# Side-chain changes in an antibody Fv against a PTS ascorbate transporter subunit

The site on PTS ascorbate transporter subunit IIB from Aerococcus christensenii poses a mixed chemical problem. A glycine-rich loop, which offers mainly backbone, runs into a helix bearing both exposed hydrophobic side chains and charges of either sign. A binder has to cover the nonpolar surface while accommodating the polar groups around it.

Target sequence: MLKIVAACGNGMGSSLMVKLKIESVCQEMGIDAHIDHMSIGDAKNVYRNYDIIICSQALLHNFSQLENIKVIGLRNLLSTEEIKEKFIENDIK

Starting Fv: VH: QVQLKESGPGLVAPSQSLSITCTVSGFSLTRLLFHWVRQPPGKGLEWLGMMYGEDKIAYNSALKSRLSISKDNSKSQVFLKMNSLQTDDTAMYYCASIPRVEYSGIKYWGQGTSVTVSS VL: DIVMTQSPSSLAMSVGQKVTMNCKSSQSLFEIYFNLNFLAWYQQKPGQSPKLLIYFASNRYSGVPDRFIGSGSGTDFTLTISSVEAEDLADYFCQQFLDLSSTFGGGTKVEIK

Modelled complex:
Amino acid sequence: MLKIVAACGNGMGSSLMVKLKIESVCQEMGIDAHIDHMSIGDAKNVYRNYDIIICSQALLHNFSQLENIKVIGLRNLLSTEEIKEKFIENDIK
Amino acid sequence: QVQLKESGPGLVAPSQSLSITCTVSGFSLTRLLFHWVRQPPGKGLEWLGMMYGEDKIAYNSALKSRLSISKDNSKSQVFLKMNSLQTDDTAMYYCASIPRVEYSGIKYWGQGTSVTVSS
Amino acid sequence: DIVMTQSPSSLAMSVGQKVTMNCKSSQSLFEIYFNLNFLAWYQQKPGQSPKLLIYFASNRYSGVPDRFIGSGSGTDFTLTISSVEAEDLADYFCQQFLDLSSTFGGGTKVEIK
């Protein structure tokens, strides 16, 4: 089971929104995943508990020094089509 | 289409607990976010809480110590419990929802159930 | 908690007049990475449940007439009814959902004279 965290800027509502979109994509693609949502700062503190961090492409630099974690940036965090494309590109099953 | 129906006790004595059941039809319970909202007579809307995951619930900060939201997926029901009722808890209580993928506001509303707190 | 303040508390208009009501938040509702304001507007006709009118500050919900116009950004938001109709008699509420702990404004009562 994959462990995914949606990390967004300042709003917990916005990171929940991304989490809910990722859940929808995982369900459609048949991916067994547990998805959490949190702030950027919290995600940096607990990233070792996760396989994947998903955030805005503009925020990727916040995670540039982390090791042993896959970080996926989205241009449109609300696009289920972009999320699918990124999952395929990164061989997420 | 999603239908929500609240069922509650109507009249409750002060200091007792309130239990309200929201029965959901027309959609899978697991694909919805659930809100509870109340409205005192002649007054505005007060958000009480949101269930957004299996063990993920956000509560109104002023009422958090008195509130509990839960669900039973097999019965397609969502529950609100509120402890230590007082007369200013008299209100219409609404169950409301939106599909998880559409987190953008509250789309579906029940008709409400009236609760009066009086001795 | 984010405080939502609506004004005026009530107003009365004749059919065909422009209705403007305001909603102000104690914190910005704008999320720069989504380019969205996390604000919704609701209509509640007498004796009825609330109905969603506007989401993300300016998007009309399905079936909402185009006379309902949401605008504003940050902390200041406006709901406009460009030409009010008798059926628009209702209370109107704004709601922030930027926080997980959401809040409603106090409402604006619109009457038709």
């Amino acid at each position: 089971m994959l462990k995914i965290v949606a990390a967004c800027g300042n709003g917990m509502g916005s990171s929940l929104m991304v989490k809910l979109k990722i859940e929808s994509v995982c369900q459609e693609m048949g991916i067994d995943a547990h998805i959490d949502h949190m702030s950027i700062g919290d995600a940096k503190n607990v990233y070792r508990n996760y396989d994947i961090i998903i955030c805005s492409q503009a925020l990727l630099h916040n995670f540039s020094q982390l090791e042993n974690i896959k970080v996926i940036g989205l241009r449109n965090l609300l696009s289920t089509e972009e999320i699918k494309e990124k999952f395929i590109e990164n061989d997420i099953k | 289409q999603v239908q929500l129906k609240e069922s509650g006790p109507g009249l409750v004595a002060p200091s007792q607990s309130l239990s309200i059941t929201c029965t959901v039809s027309g959609f899978s319970l697991t694909r919805l976010l659930f809100h509870w909202v109340r409205q005192p007579p002649g007054k505005g809307l007060e958000w009480l809480g949101m269930m957004y995951g299996e063990d993920k619930i956000a509560y109104n900060s002023a009422l958090k110590s008195r509130l509990s939201i839960s669900k039973d997926n097999s019965k397609s029901q969502v529950f609100l419990k509120m402890n230590s009722l007082q007369t200013d808890d008299t209100a219409m209580y609404y169950c409301a929802s939106i599909p998880r993928v559409e987190y953008s506001g509250i789309k579906y509303w029940g008709q409400g159930t009236s609760v009066t707190v009086s001795s | 908690d984010i405080v939502m303040t609506q004004s005026p508390s009530s107003l009365a208009m004749s059919v065909g007049q422009k209705v403007t009501m305001n909603c102000k938040s104690s914190q910005s509702l704008f999320e720069i990475y989504f380019n969205l304001n996390f604000l919704a507007w609701y209509q509640q006709k007498p004796g009825q449940s609330p109905k969603l009118l506007i989401y993300f500050a300016s998007n009309r919900y399905s079936g909402v007439p185009d006379r309902f116009i949401g605008s504003g950004s940050g902390t200041d938001f406006t709901l406009t009814i460009s030409s009010v109709e008798a059926e628009d008699l209702a209370d109107y509420f704004c709601q922030q959902f930027l926080d997980l702990s959401s809040t409603f404004g106090g409402g604006t009562k619109v009457e038709i004279k």

All structures and binding outcomes here were computed predictions, and none was measured experimentally. Residues are numbered sequentially along each chain, without an antibody numbering scheme. Each variant was built from and compared with the incumbent, the best design up to that point.

## Aromatic residues around the target helix

The first variant combined heavy-chain Y103I with light-chain L98R. Y103, in CDR-H3, lay across target G13, L16, M17 and L20, while L98, in CDR-L3, touched target G11 and formed a backbone hydrogen bond with G13. The variant ranked lower. Isoleucine reached only M17 and L20, and arginine kept the hydrogen bond but lost G11. Reduced coverage at either position could have been responsible.

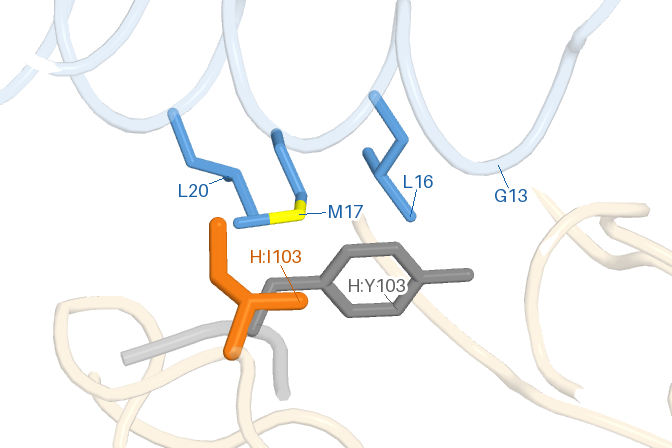
Heavy-chain Y103I near target G13, L16, M17 and L20, with the old side chain gray, the new one orange and target residues blue. In every panel, a dashed line is a polar contact in that particular model; the text goes by what most predictions agree on, which may be fewer bonds.

Light-chain F38L and F97D replaced a CDR-L1 ring resting on target S14 and M17 and a CDR-L3 ring that only grazed G13. This pair also ranked below the starting design. L38 retained only M17, and D97 remained marginal. Lost packing was one possible cause, and the new charge another.

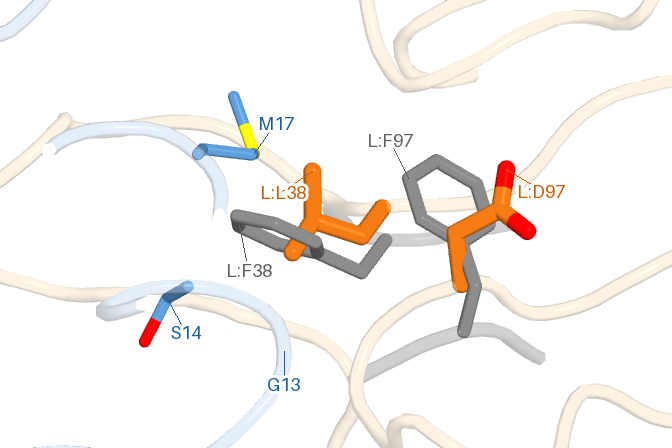
Light-chain F38L and F97D with target G13, S14 and M17.

Light-chain F38L was next paired with heavy-chain Y52L in CDR-H2, where tyrosine contacted target L16 and H37. The result was a lower rank. L38 reached both S14 and M17 this time, but L52 lost H37, and heavy-chain K56 came near the similarly charged target K19. The leucines may have filled the space less well than the rings.

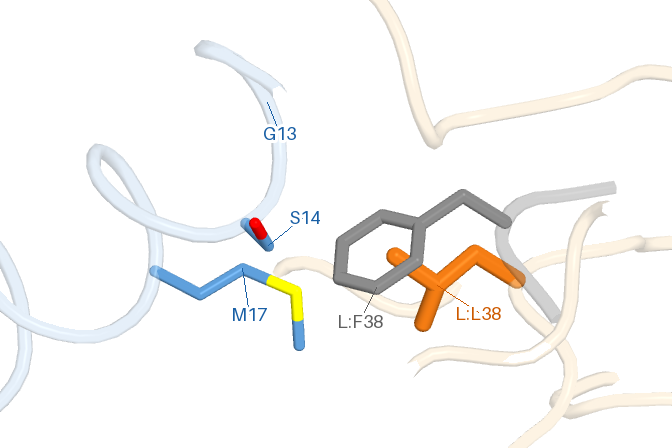
Light-chain F38L with target G13, S14 and M17.

## CDR-L1, CDR-L3 and the adjoining heavy-chain loops

Heavy-chain V101R accompanied light-chain F34L. V101 had a backbone hydrogen bond to target K21, and F34, in CDR-L1, sat among target C8, S14, M17, V18 and L77. The variant ranked higher and became the incumbent. L34 kept S14, V18 and L77 and added L78, while light-chain L36 took up contact with M17. R101 only skimmed target K21, S24 and E28. Leucine may have fitted the hydrophobic patch better, or arginine may have benefited from the nearby glutamate; the two effects were not separated.

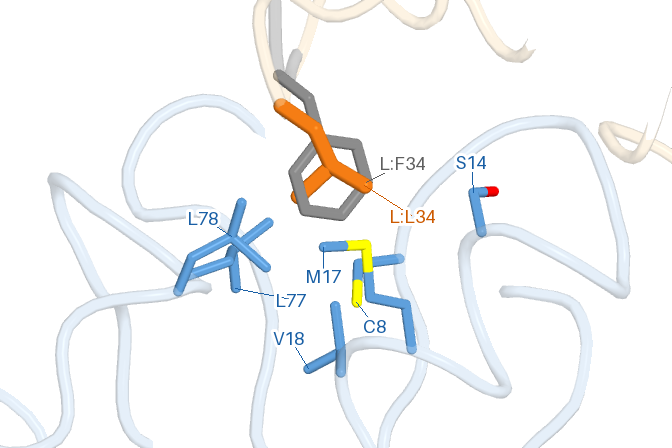
Light-chain F34L among target C8, S14, M17, V18, L77 and L78.

Light-chain E31S was tested with the reversal L34F. E31 hydrogen-bonded to target S14 and the backbone of N10, next to the patch occupied by L34. The rank fell sharply. S31 lost those hydrogen bonds, whereas F34 kept the leucine's partners and displaced light-chain L36 from target M17. Loss of the carboxylate was a plausible cause, although the returning ring may have contributed.

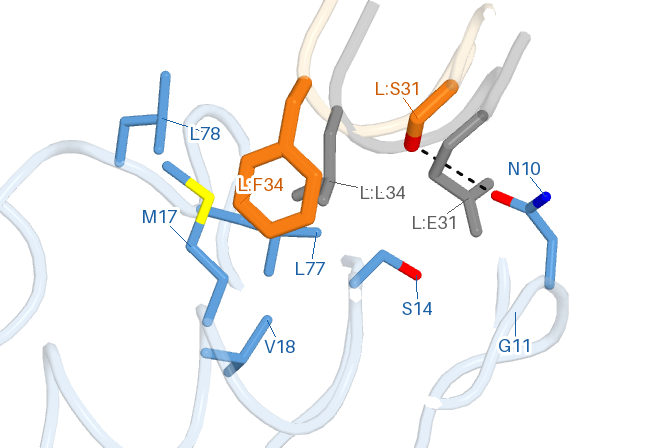
Light-chain L34F and E31S with target N10, G11, S14, M17, V18, L77 and L78.

Heavy-chain Y52F and light-chain L98Y altered residues lying against target L16 and G11, respectively. The ranking was essentially unchanged, and the incumbent was kept. F52 added target H37, while Y98 added N10 and a hydrogen bond to the G11 backbone, preserving the bond with G13. These extra contacts brought no net predicted benefit.

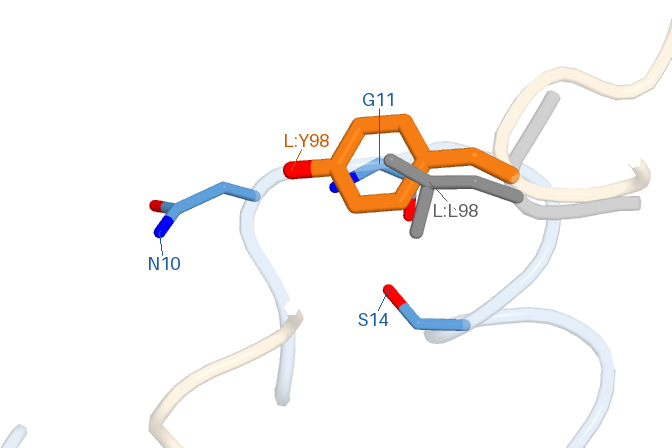
Light-chain L98Y beside target N10, G11 and S14.

## The helix flanks and the rim of the site

Heavy-chain R100Y was combined with light-chain L36K. R100 rested on target L20 and formed a salt bridge with E23, despite the nearby positive charge of K19; L36 touched target M17. The variant ranked lower. Y100 still contacted L20 and hydrogen-bonded to E23, and K36 reached target M17 and L78. Trading a salt bridge for a neutral bond, or placing lysine against nonpolar residues, probably carried a cost.

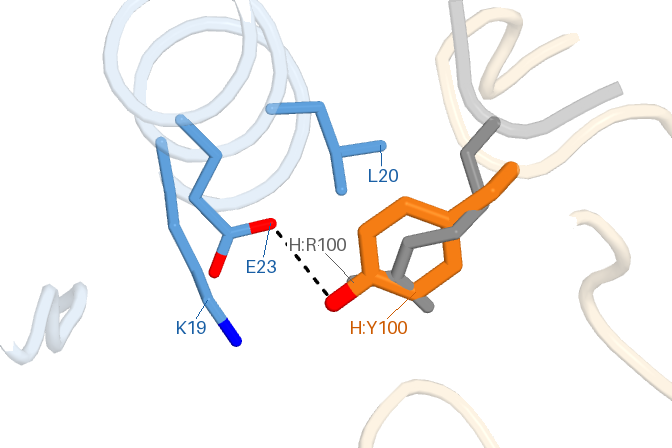
Heavy-chain R100Y facing target K19, L20 and E23.

Heavy-chain Y52M and light-chain L100F changed two neighbours of target L16, the leucine also touching M12 and G13. Together they lowered the rank. M52 made only glancing contacts, and F100 lay against target M12 and H37, leaving G13 and L16. Heavy-chain Y103 also lost target L20. Poorer coverage of the helix leucines was a likely explanation.

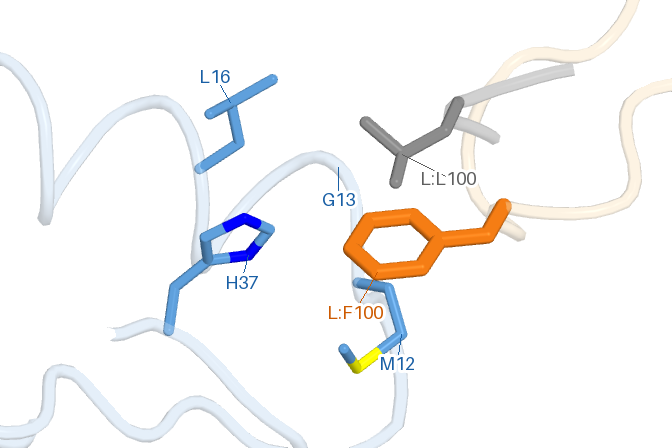
Light-chain L100F with target M12, G13, L16 and H37.

Heavy-chain Y52G removed the ring from target L16, while light-chain D99E lengthened a residue at the fringe of target G13. This variant ranked beneath the incumbent. G52 had no persistent contact, E99 stayed peripheral, and heavy-chain R100 lost target L20. A new backbone hydrogen bond between light-chain L98 and target S14 apparently did not offset the lost packing.

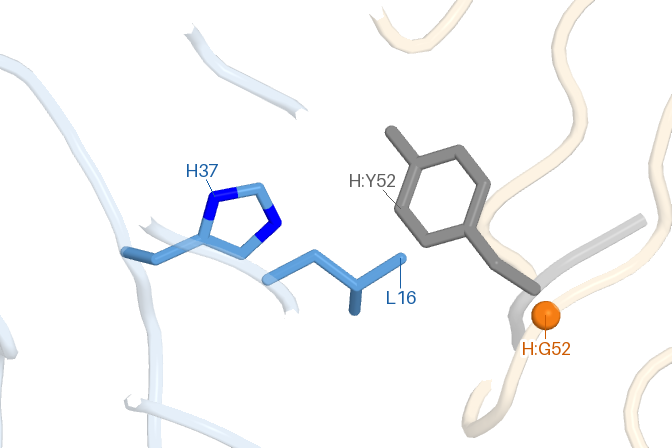
Heavy-chain Y52G near target L16 and H37.

Tryptophan was introduced twice, as heavy-chain R100W and light-chain Y33W. R100 held the salt bridge to target E23, and Y33, in CDR-L1, contacted target G9, S56, A58 and L59. A lower rank followed. W100 lay against L20 and E23 without a charge pair, and W33 lost S56. As with tyrosine at heavy-chain position 100, a ring seemed an inadequate substitute for arginine, though neither was tested alone.

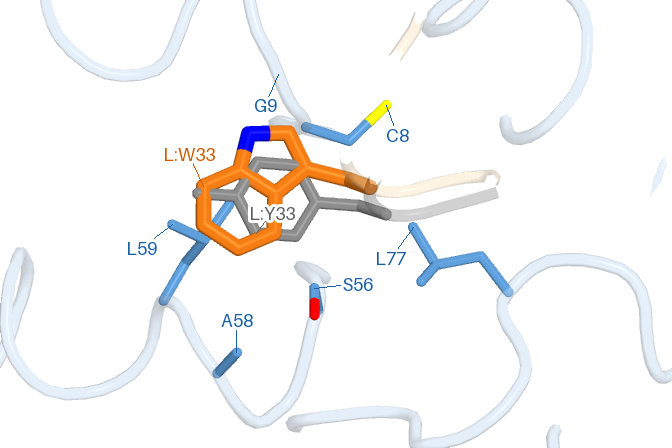
Light-chain Y33W with target C8, G9, S56, A58, L59 and L77.

## CDR-H2 and the light-chain contacts at the glycine-rich loop

Heavy-chain G53D added a side chain where glycine had made no lasting contact, and light-chain E31D shortened the acid bonded to target N10 and S14. The pair ranked higher and was carried forward as the incumbent. D53 formed a salt bridge with target K19, although it also approached the negative E23, and heavy-chain K56 paired with target D36. D31 lay against N10 and S14, keeping the hydrogen bond to S14 only. The new charge pairs offered a reasonable explanation, but the shorter acid may also have helped.

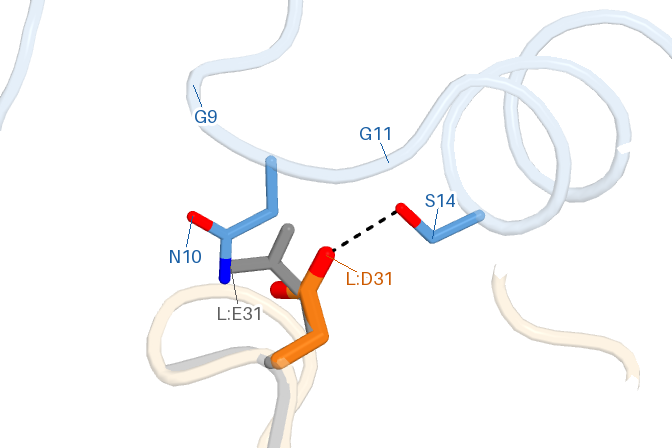
Light-chain E31D beside target G9, N10, G11 and S14.

Light-chain L34F returned, now with L98G. L34 contacted target S14, V18, L77 and L78, and L98 covered G11. The combination ranked lower. F34 retained only V18 and L77, while G98 kept the backbone bond to target G13 but lost G11. Both changes thinned the packing, so either could have mattered.

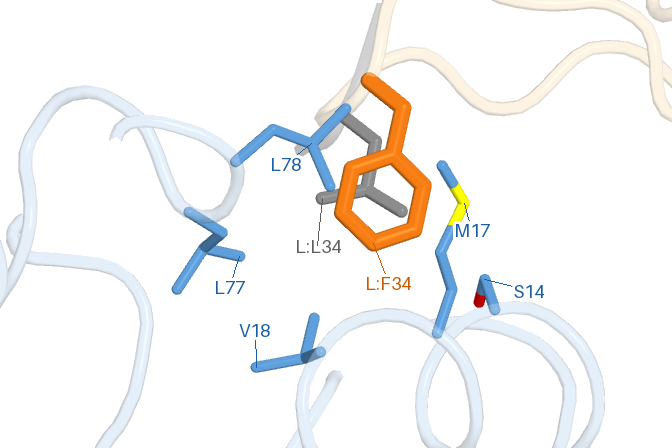
Light-chain L34F with target S14, M17, V18, L77 and L78.

Heavy-chain D53E lengthened the partner of target K19, and light-chain Y33V replaced the ring on target G9, S56 and L59. The variant ranked far lower. E53 preserved the salt bridge, but V33 merely brushed the surface. This pointed to the missing ring as the likelier cause.

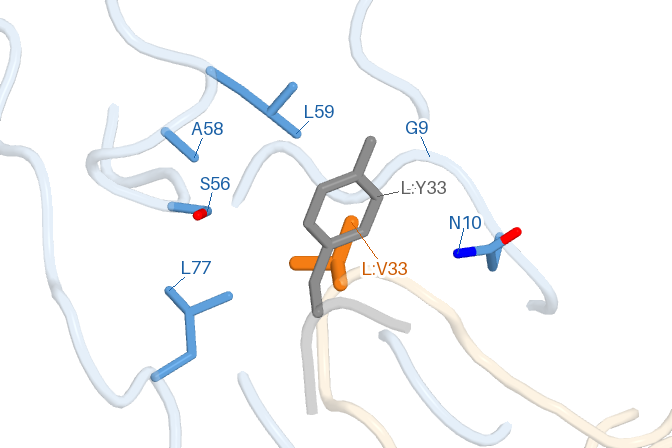
Light-chain Y33V with target G9, N10, S56, A58, L59 and L77.

Light-chain D31L and Y33H changed the acid bonded to target S14 and the same tyrosine over G9, S56 and L59. They placed the design far below the incumbent. L31 touched S14 without a hydrogen bond, H33 kept only S56, and light-chain L34 lost target V18. CDR-L1 appeared to have given up both polar and nonpolar anchoring.

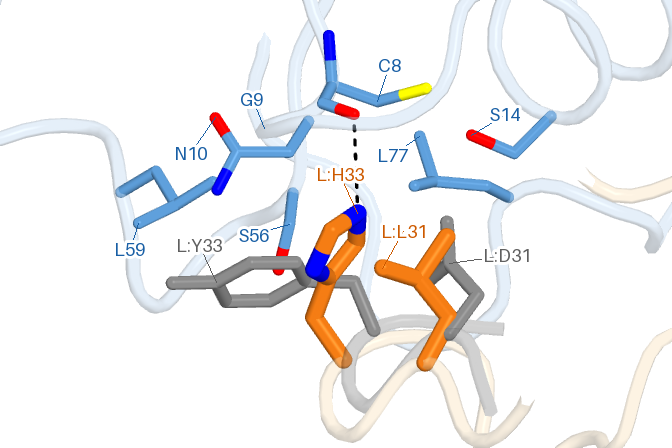
Light-chain Y33H and D31L with target C8, G9, N10, S14, S56, L59 and L77.

## The helix face and its polar borders

Light-chain F38Y and L100Y put tyrosines in place of residues contacting target S14 and M17, and target M12, L16 and H37, respectively. The rank dropped steeply. The Fv settled in a different position, with Y38 keeping its partners and Y100 touching L16 and hydrogen-bonding to target K19. The heavy-chain K56 salt bridge and the light-chain D31 hydrogen bond disappeared, suggesting that the added bulk could not fit the previous arrangement.

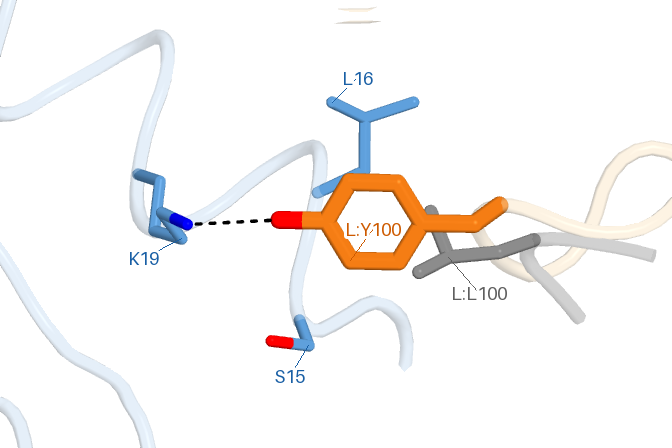
Light-chain L100Y near target S15, L16 and K19, with the incumbent superimposed on the variant.

Heavy-chain Y103M and light-chain F30M replaced the ring on target L16, M17 and L20 and another at the edge of N10. The variant ranked lower. Both methionines kept those contacts, so the changed positions offered no direct explanation. Nearby, heavy-chain R100 lost target L20 and light-chain L36 lost M17, perhaps because the rigid tyrosine had supported the surrounding packing.

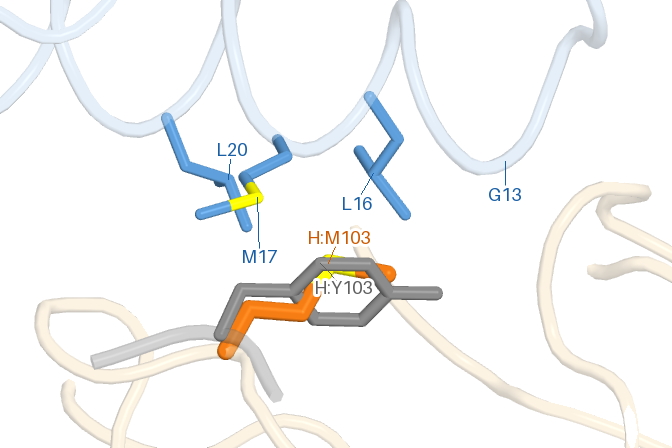
Heavy-chain Y103M with target G13, L16, M17 and L20.

Heavy-chain D53K and light-chain D31R reversed the charges of the residues engaging target K19 and S14. This variant ranked much lower. Its placement on the target was too uncertain to assign contacts. Repulsion from K19 and loss of the acceptor for S14 were both chemically plausible causes.

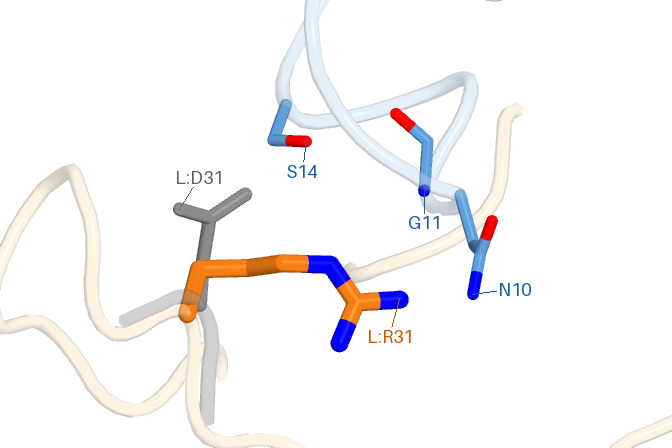
Light-chain D31R with target N10, G11 and S14.

## The complete interface

The best design carried heavy-chain G53D and V101R with light-chain E31D and F34L. It ranked far higher than the starting Fv, and its confidently predicted interface included a salt bridge between heavy-chain R101 and target E28.

Final Fv: VH: QVQLKESGPGLVAPSQSLSITCTVSGFSLTRLLFHWVRQPPGKGLEWLGMMYDEDKIAYNSALKSRLSISKDNSKSQVFLKMNSLQTDDTAMYYCASIPRREYSGIKYWGQGTSVTVSS VL: DIVMTQSPSSLAMSVGQKVTMNCKSSQSLFDIYLNLNFLAWYQQKPGQSPKLLIYFASNRYSGVPDRFIGSGSGTDFTLTISSVEAEDLADYFCQQFLDLSSTFGGGTKVEIK

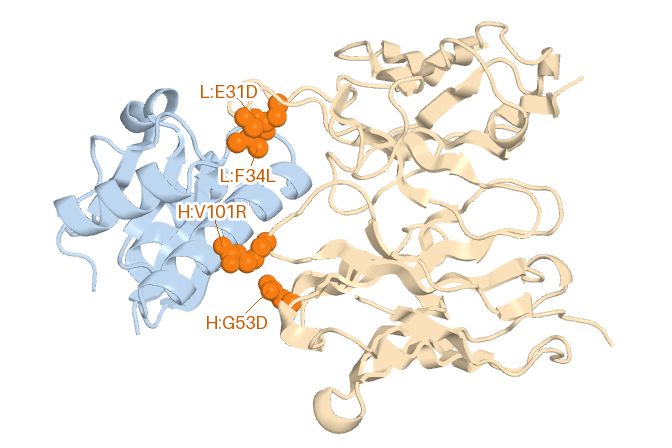
The final complex, with the target pale blue, the binder pale orange and side chains differing from the start shown as orange spheres.

## What the target wants from a binder

Because changes came in pairs, preferences at single positions remain inferences. The predictions favored aromatic cover for target L16, M17 and L20, supplied by heavy-chain Y103, light-chain F38 and tyrosine or phenylalanine at heavy-chain position 52. They favored leucine at light-chain position 34, against target V18, L77 and L78, and at light-chain position 100, against M12, L16 and H37.

At the glycine-rich loop, the predictions favored an acid at light-chain position 31 to bond with target S14, tyrosine at 33 to span G9, S56 and L59, and leucine or tyrosine at 98 to cover G11. Around this core they favored complementary charges: heavy-chain D53, K56, R100 and R101 opposite target K19, D36, E23 and E28, respectively.

The predictions argued against removing or reversing the acids, shrinking the contacting aromatics, and placing rings at position 100 of either chain.